# Fitting a nanobody to a DNA polymerase beta domain protein

A surface that mixes acidic and hydrophobic side chains poses a chemical problem: a binder must cover the greasy patches without stripping water from charges it cannot compensate. Our target, a DNA polymerase beta domain protein region, presents such a surface to a nanobody. All structures and binding changes here are computed predictions, not laboratory observations.

Target sequence: MLTQEQILSLLRRNKAYLCHEYGVKTIGIFGSYAKGCATEESDVDVLVEFERPIGFRFVEFAEYLEKLLGRHVDVLTPAGVQGIRMAAVAMDIAGSVVCV

Starting nanobody: QVQLQESGGGLVQAGGSLRLSCAASGQTSSIRDMGWFRQAPGKEREFVALILLRYGATYYADSVQGRFTISRDNAETTVYLQMNSLKPEDTAVYYCAAKDRGPILSNGGFSYWGQGTQVTVSS

Structure prediction before any mutation:
């Protein structure tokens, strides 16, 4: 089973590449893996801040993370979180982030 | 196990609008993301728009930002692409694509693809 520690380790080891290739400023996880309640069915939820809008490379970035982590990854940005209609969901995300 | 059917393509004058639809059928409960890609003749397929079904968050290619809007119906796994202020360079075959929770595939995790719908923007 994929663990929080494995996810954080993989992201830390690849952070320099993510910064150089995709302009990642900050990256962290949220959701069930960040809260310690993930199951085998859980997606990996990632919050990413980019130095500038990533544009069309967003799908490429998400693909890279999915290959790295071996499962579906939900990638949100701070703007994406602010666009979530249910404020309770947005606040829960903000309160659960574990930064790399 | 998931089938995607696009509709709404056609011929339109520059500055005009079109709305594309993509209906997902089959085992749709596992679908996590849906999006639109396009391919013009002689060019690589490029990302257009994405919606994360779990959160409702949306993302767009720079070339369509502000002109195109991806949306979905409530409980249905149907997504739409509203295309406004169309330009001749938007001419392409538009493909609907979906990711599910399943194994990661080589095409960026998008496991399911529609057959495409032609959009032609005349000047």
């Amino acid at each position: 089973m994929l663990t929080q520690e494995q996810i954080l380790s993989l992201l830390r080891r690849n952070k320099a590449y993510l910064c150089h290739e995709y302009g990642v400023k900050t990256i962290g996880i949220f959701g069930s893996y960040a809260k310690g309640c993930a199951t085998e069915e859980s997606d990996v939820d990632v919050l990413v801040e980019f130095e500038r809008p990533i544009g069309f490379r967003f799908v490429e970035f998400a693909e890279y993370l999915e290959k790295l982590l071996g499962r579906h990854v939900d990638v949100l940005t701070p703007a994406g979180v602010q666009g979530i209609r249910m404020a309770a969901v947005a606040m829960d995300i903000a309160g659960s982030v574990v930064c790399v | 196990q998931v089938q995607l059917q696009e509709s709404g393509g056609g011929l339109v004058q520059a500055g005009g609008s079109l709305r594309l639809s993509c209906a997902a059928s089959g085992q749709t409960s596992s679908i996590r993301d849906m999006g639109w890609f396009r391919q013009a003749p002689g060019k690589e397929r490029e990302f257009v728009a994405l919606i994360l079904l779990r959160y409702g968050a949306t993302y767009y290619a720079d070339s369509v930002q502000g002109r195109f809007t991806i949306s979905r119906d409530n409980a249905e796994t149907t997504v739409y692409l509203q295309m406004n202020s169309l330009k001749p360079e938007d001419t392409a075959v538009y493909y609907c694509a979906a990711k599910d929770r399943g194994p990661i595939l080589s095409n960026g995790g998008f496991s399911y693809w529609g057959q495409g719908t032609q959009v032609t923007v005349s000047s």

Numbering runs sequentially along each chain and follows no antibody scheme. Each trial makes one or more swaps in the incumbent, the best binder so far.

## CDR2 and CDR3 side chains

Trial 1 makes Tyr59Arg, replacing a ring that rests on target Phe58 and hydrogen-bonds to the target's Val75 backbone. If you make this swap, predicted binding goes down. Arginine still reaches Phe58 but loses the hydrogen bond. A flexible, charged chain is probably a poorer partner for that aromatic surface than a ring.

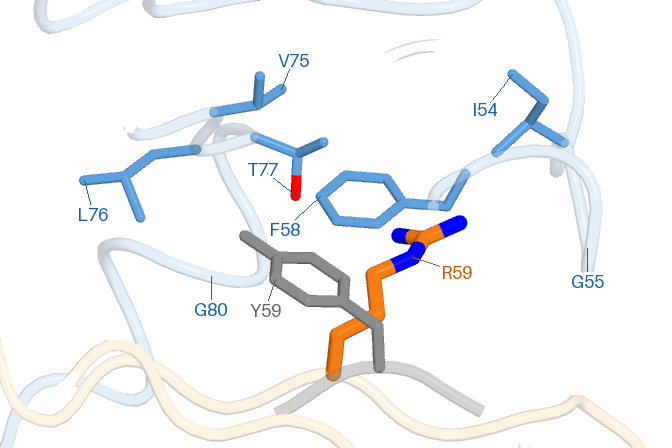
Tyr59Arg, with the old side chain in gray, the new in orange, and target residues including Phe58 and Val75 in blue. Each close-up shows one of several predicted models, with close polar atoms joined by dashes; some don't hold up in repeat predictions, and the text doesn't count them.

Trial 2, Ile104Tyr, alters a residue lying against target Glu66, Gly70 and Arg71. Modelled engagement persists about unchanged, and the incumbent stays. Tyrosine leans on target Lys67 instead, apparently an even trade.

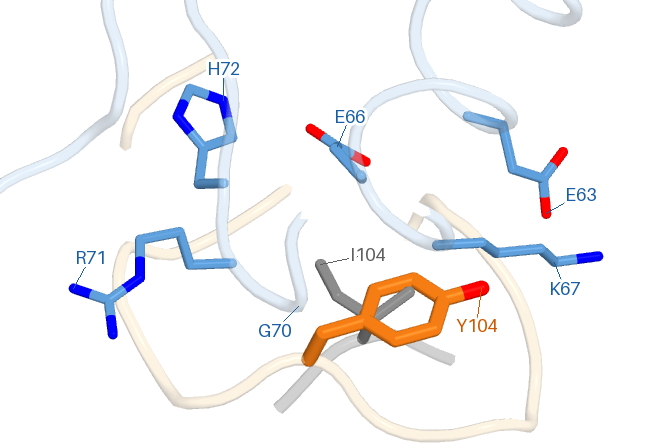
Ile104Tyr beside target Glu66, Lys67, Gly70 and Arg71.

Trial 3 tests Lys99Arg, where lysine lies along target Glu66 and forms a salt bridge with it. Predicted affinity is lower than the incumbent's. Arginine keeps the bridge but not the packing, and binder Arg54 loses its bridge to target Asp43. The broader cation may unsettle the surrounding charge network.

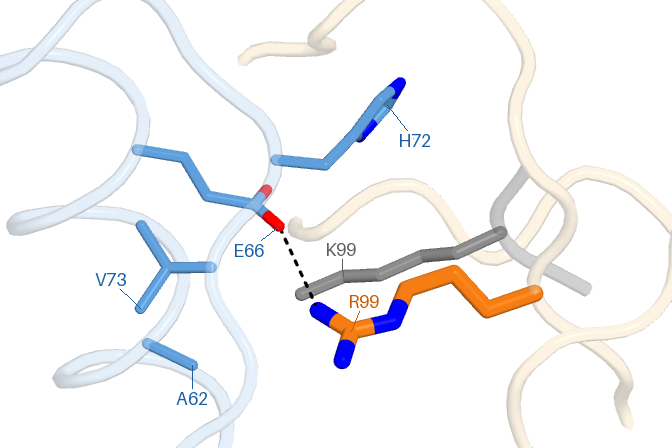
Lys99Arg near target Glu66, His72 and Val73.

Trial 4 combines Arg32Ser + Tyr55Trp + Ile104Arg. Arg32 pairs with target Asp43, Tyr55 sits among hydrophobic groups while hydrogen-bonding to target Asp45, and Ile104 touches target Glu66, Gly70 and Arg71. If we introduce all three, we can expect looser binding. Serine loses the salt bridge and Arg104 only grazes Glu66, although tryptophan remains well packed. The losses plausibly explain the decline, but no single swap can be blamed.

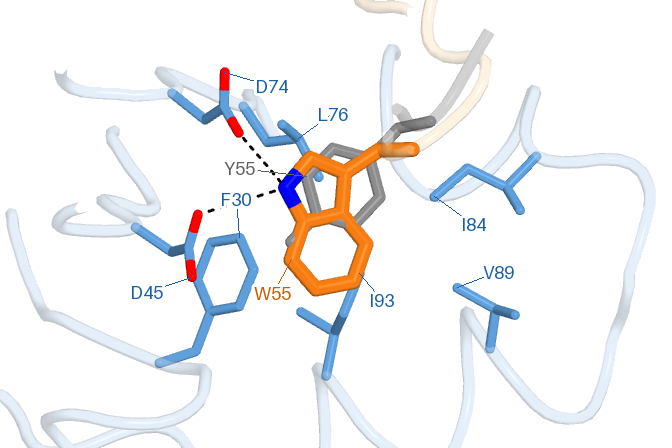
Tyr55Trp among target Phe30, Asp45, Asp74 and Leu76.

## Around the target's Phe58 helix

Trial 5, Gly109Tyr, adds a side chain where glycine makes no lasting target contact. With this swap, predicted binding improves, and the variant becomes the incumbent. The ring lies across target Val59, Ala62, Glu63 and Glu66, probably helping by covering unused helix surface.

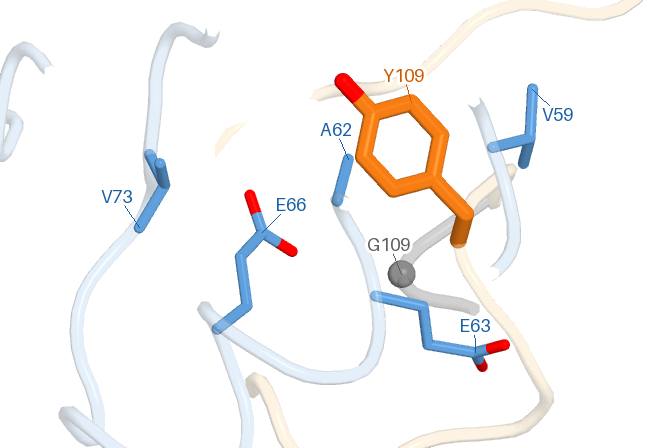
Gly109Tyr against target Val59, Ala62, Glu63 and Glu66.

In trial 6, a change is made to a residue touching target Phe58: Leu50Val. The computed outcome is an improvement, and the swap is kept. Valine retains the contact, and binder Leu52 now reaches Phe58 too. The shorter side chain may let its neighbor settle closer.

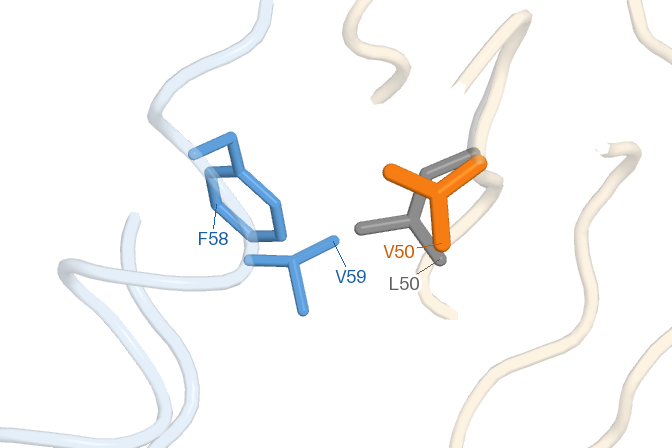
Leu50Val beside target Phe58 and Val59.

Trial 7, Leu52Lys, puts a charge on that neighbor, which rests on target Phe58. If you make this swap, predicted binding goes down sharply. Lysine leaves Phe58 for target Asp74, Val75 and Leu76, forming a salt bridge with Asp74. The ion pair probably cannot repay the lost hydrophobic contact and the cost of dehydrating a charge.

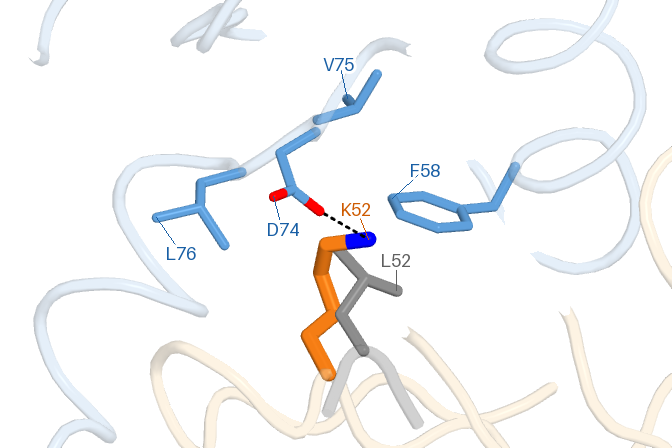
Leu52Lys with target Phe58, Asp74, Val75 and Leu76.

Trial 8, Val50Leu + Leu52Asn + Lys99Arg, changes both aliphatic partners of target Phe58 and the lysine paired with target Glu66. Modelled engagement wanes greatly. Neither Leu50 nor Asn52 touches Phe58, while Arg99 adds a bridge to target Asp74. Uncovering Phe58 is a likely cost, though Lys99Arg is also unfavorable alone.

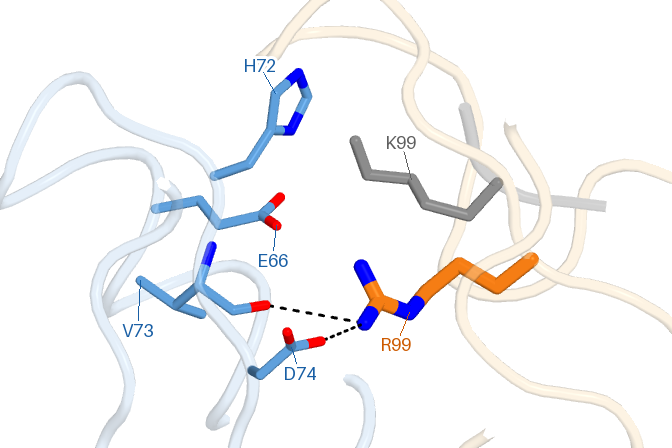
Lys99Arg with target Glu66, Val73 and Asp74.

Trial 9 makes Ala57Glu + Tyr59Phe + Pro103Val. Ala57 touches target Leu76, Tyr59 holds target Phe58 and the Val75 backbone, and Pro103 has no stable partner. Predicted affinity is higher than the incumbent's, so all three carry forward. Glu57 hydrogen-bonds to the side chain and backbone of target Thr77, Phe59 gives up its predecessor's hydrogen bond but spans target Ile54 and Phe58, and Val103 merely brushes target Glu66. The CDR2 contacts offer a plausible explanation, but the contributions cannot be separated.

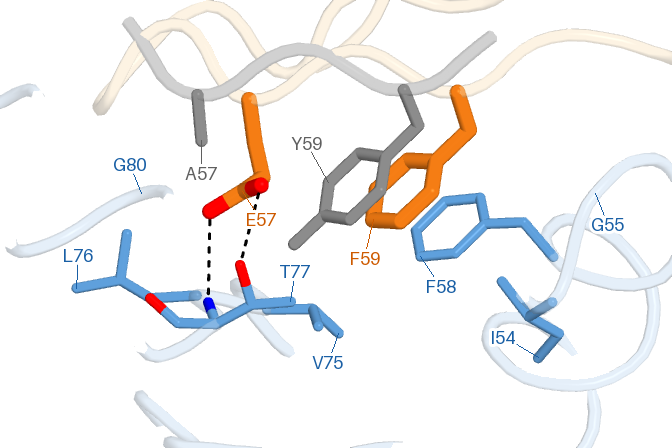
Tyr59Phe and Ala57Glu near target Ile54, Phe58, Leu76 and Thr77.

## The CDR3 backbone and the Phe30 patch

Trial 10, Gly108Tyr, replaces a glycine whose backbone hydrogen-bonds to target Glu63 and Lys67. If we introduce it, the model shows much looser binding. Tyrosine scarcely reaches Glu63, and those bonds vanish, as does the one from binder Leu105 to Lys67. Glycine probably permits a loop shape that a bulky residue cannot.

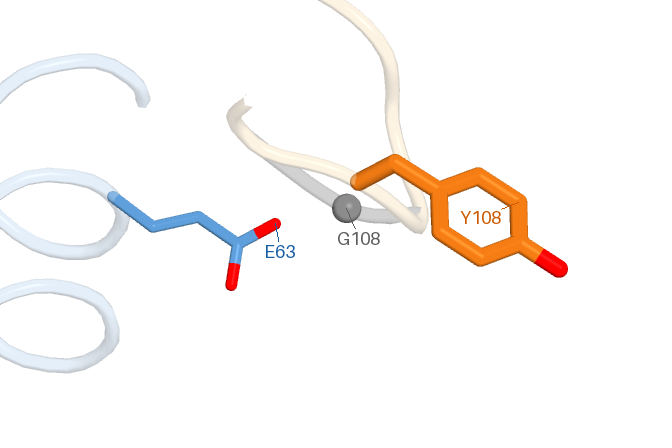
Gly108Tyr beside target Glu63.

Trial 11, Tyr55Phe, removes the hydroxyl from a ring nestled against target Phe30, Leu76 and Ile93. With this swap, predicted binding holds steady, and the incumbent keeps tyrosine. Phenylalanine preserves these contacts and adds target Ile84, suggesting that the ring matters more than its hydroxyl.

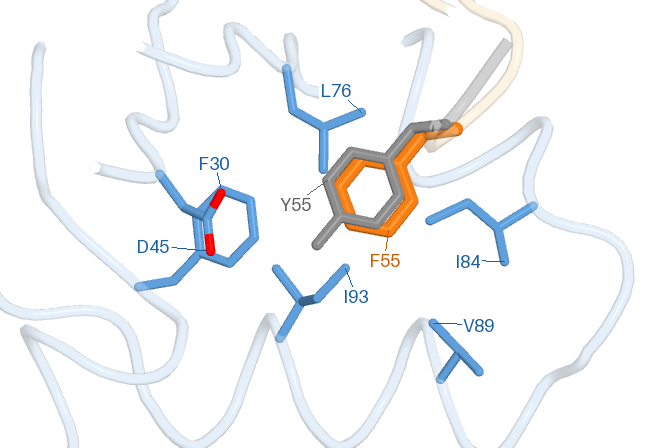
Tyr55Phe among target Phe30, Leu76, Ile84 and Ile93.

In trial 12, another change is made to the glycine bonded to target Glu63 and Lys67: Gly108Trp. The computed outcome is a decline. Tryptophan only skims Glu63, and the same backbone bonds disappear, again pointing to loop shape. The penalty is milder than tyrosine's, so size alone does not set the cost.

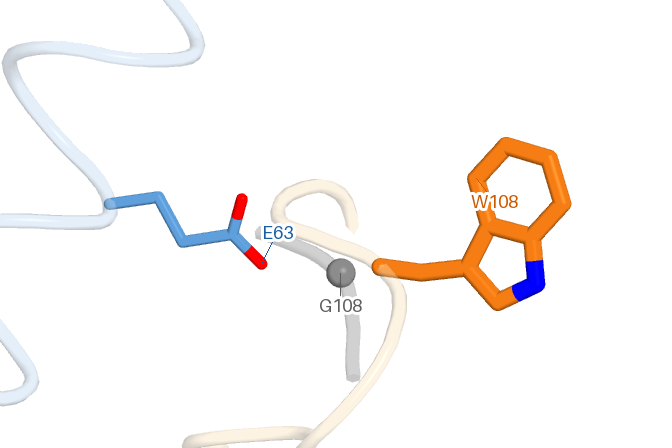
Gly108Trp beside target Glu63.

## The acidic cluster and its rim

Trial 13, Arg54Tyr, removes a cation that bridges target Asp45 and Asp74. If you make this swap, predicted binding goes down. Tyrosine makes only glancing contact with Asp74, and CDR3 loses hydrogen bonds as well. A neutral ring presumably cannot compensate these neighboring carboxylates.

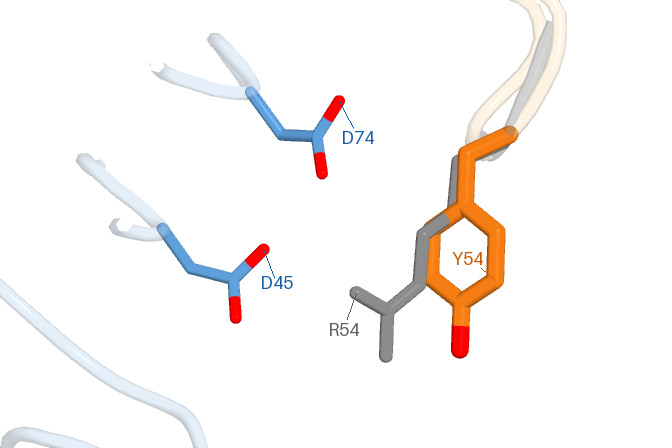
Arg54Tyr with target Asp45 and Asp74.

Trial 14, Arg32His, alters the arginine that pairs with target Asp43 and rests on target His72. Modelled engagement wanes. Histidine keeps both partners, but the salt bridge becomes an ordinary hydrogen bond, suggesting that a full positive charge matters here.

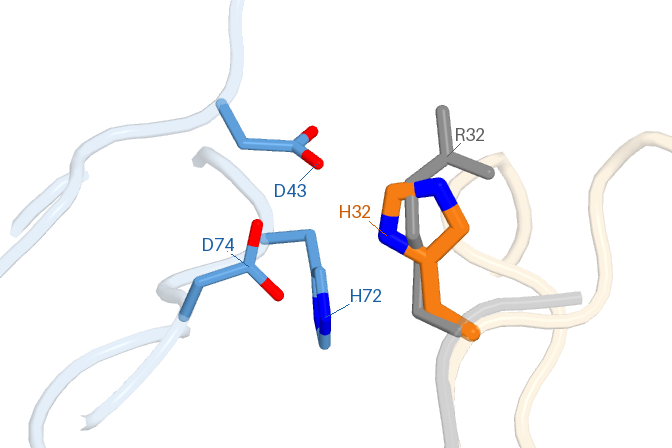
Arg32His with target Asp43, His72 and Asp74.

Trial 15, Ile104Trp, enlarges a residue now touching target Glu66 and Arg71. Against the incumbent, predicted affinity is lower. Tryptophan extends to target Gly70 and His72, but binder Arg32 loses His72, and binder Arg101 loses target Glu41 and Ser42. The indole may gain its contacts at its neighbors' expense.

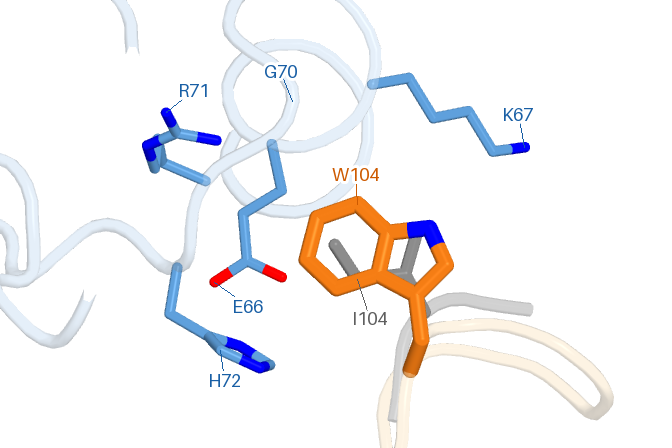
Ile104Trp near target Glu66, Gly70, Arg71 and His72.

## The aromatic contacts

Trial 16 combines Tyr55Trp + Lys99Arg + Ser106Tyr. Tyr55 occupies the target's Phe30 patch, Lys99 pairs with target Glu66, and Ser106 grazes target Lys67. If we introduce the set, we can expect far looser binding. Tryptophan stays on the patch, arginine adds bonds to target Asp74 and His72, and Tyr106 finds no steady partner. Lys99Arg may contribute, but the contacts do not explain so large a drop.

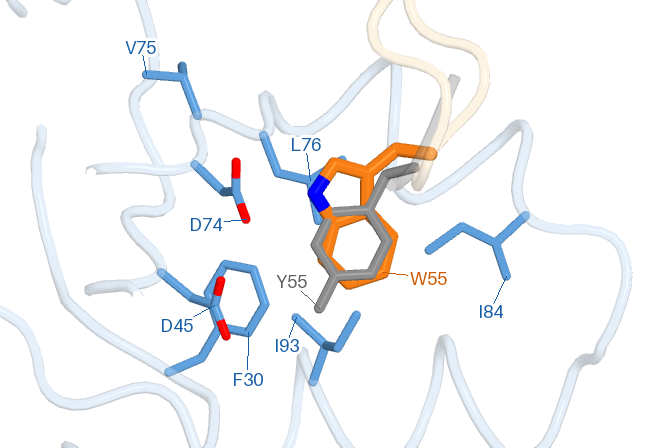
Tyr55Trp among target Phe30, Leu76, Ile84 and Ile93.

Trial 17, Tyr55Met + Phe59Ser + Ser106Asn, replaces the ring on the target's Phe30 patch, the ring on target Ile54 and Phe58, and the serine near target Lys67. With these swaps, predicted binding weakens severely. The variant cannot be placed reliably on the target, so its contacts are unknown. Losing both rings is a reasonable but unproven cause.

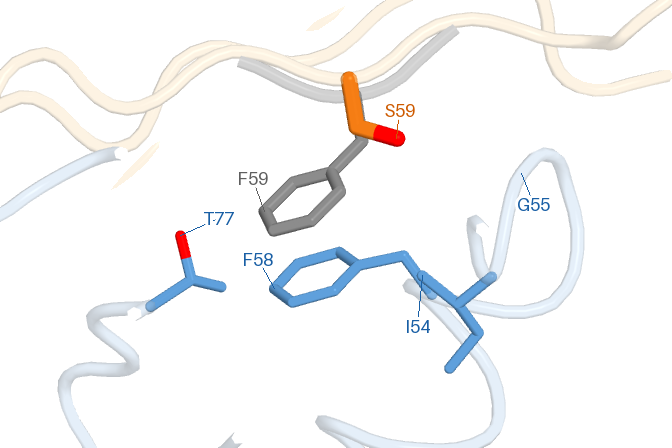
Phe59Ser, with the variant laid onto the incumbent's pose, near target Ile54 and Phe58.

In trial 18, a change is made to a ring resting on target Val59: Phe110Ser. The computed outcome is a steep decline. Serine makes no lasting contact, and binder Tyr55 and Arg101 each lose part of their grip. The phenylalanine may both cover Val59 and brace CDR3.

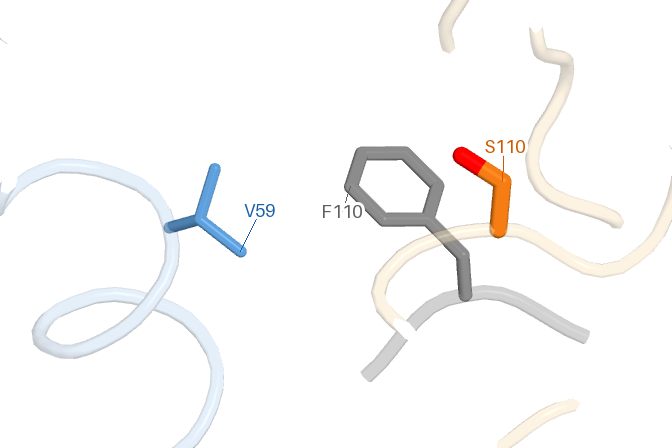
Phe110Ser beside target Val59.

## The whole interface

The best design is the incumbent from trial 9, carrying Leu50Val + Ala57Glu + Tyr59Phe + Pro103Val + Gly109Tyr. It is predicted to bind far better than the start, and its interface is modelled with confidence.

Final nanobody: QVQLQESGGGLVQAGGSLRLSCAASGQTSSIRDMGWFRQAPGKEREFVAVILLRYGETFYADSVQGRFTISRDNAETTVYLQMNSLKPEDTAVYYCAAKDRGVILSNGYFSYWGQGTQVTVSS

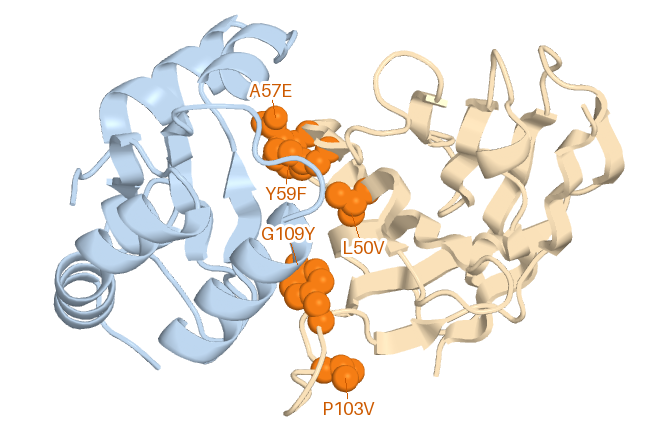
The final complex, with the target in pale blue, the binder in pale orange, and side chains that differ from the start as orange spheres.

The predictions favor a binder that covers the target's Phe58 helix with nonpolar surface: Val50, Leu52 and Phe59 around target Phe58, framework Phe47 and CDR3 Phe110 on target Val59, and Tyr109 along the following turns. At binder position 55, either tyrosine or phenylalanine suits the target's Phe30 patch.

Around this core they favor specific polar partners: binder Arg32 for target Asp43, Arg54 for target Asp45 and Asp74, and lysine rather than arginine at 99 for target Glu66. Binder Glu57 fits target Thr77, though it is tested only in combination, and Gly108 appears to let the CDR3 backbone bond to the helix.

The changes to avoid in the binder are a charge at 52 or 59, a bulky ring at 108, tryptophan at 104, loss of the ring at 110, and removal of the cations facing the aspartates. Added contacts tend to be favored only when the existing packing and charge pairs survive.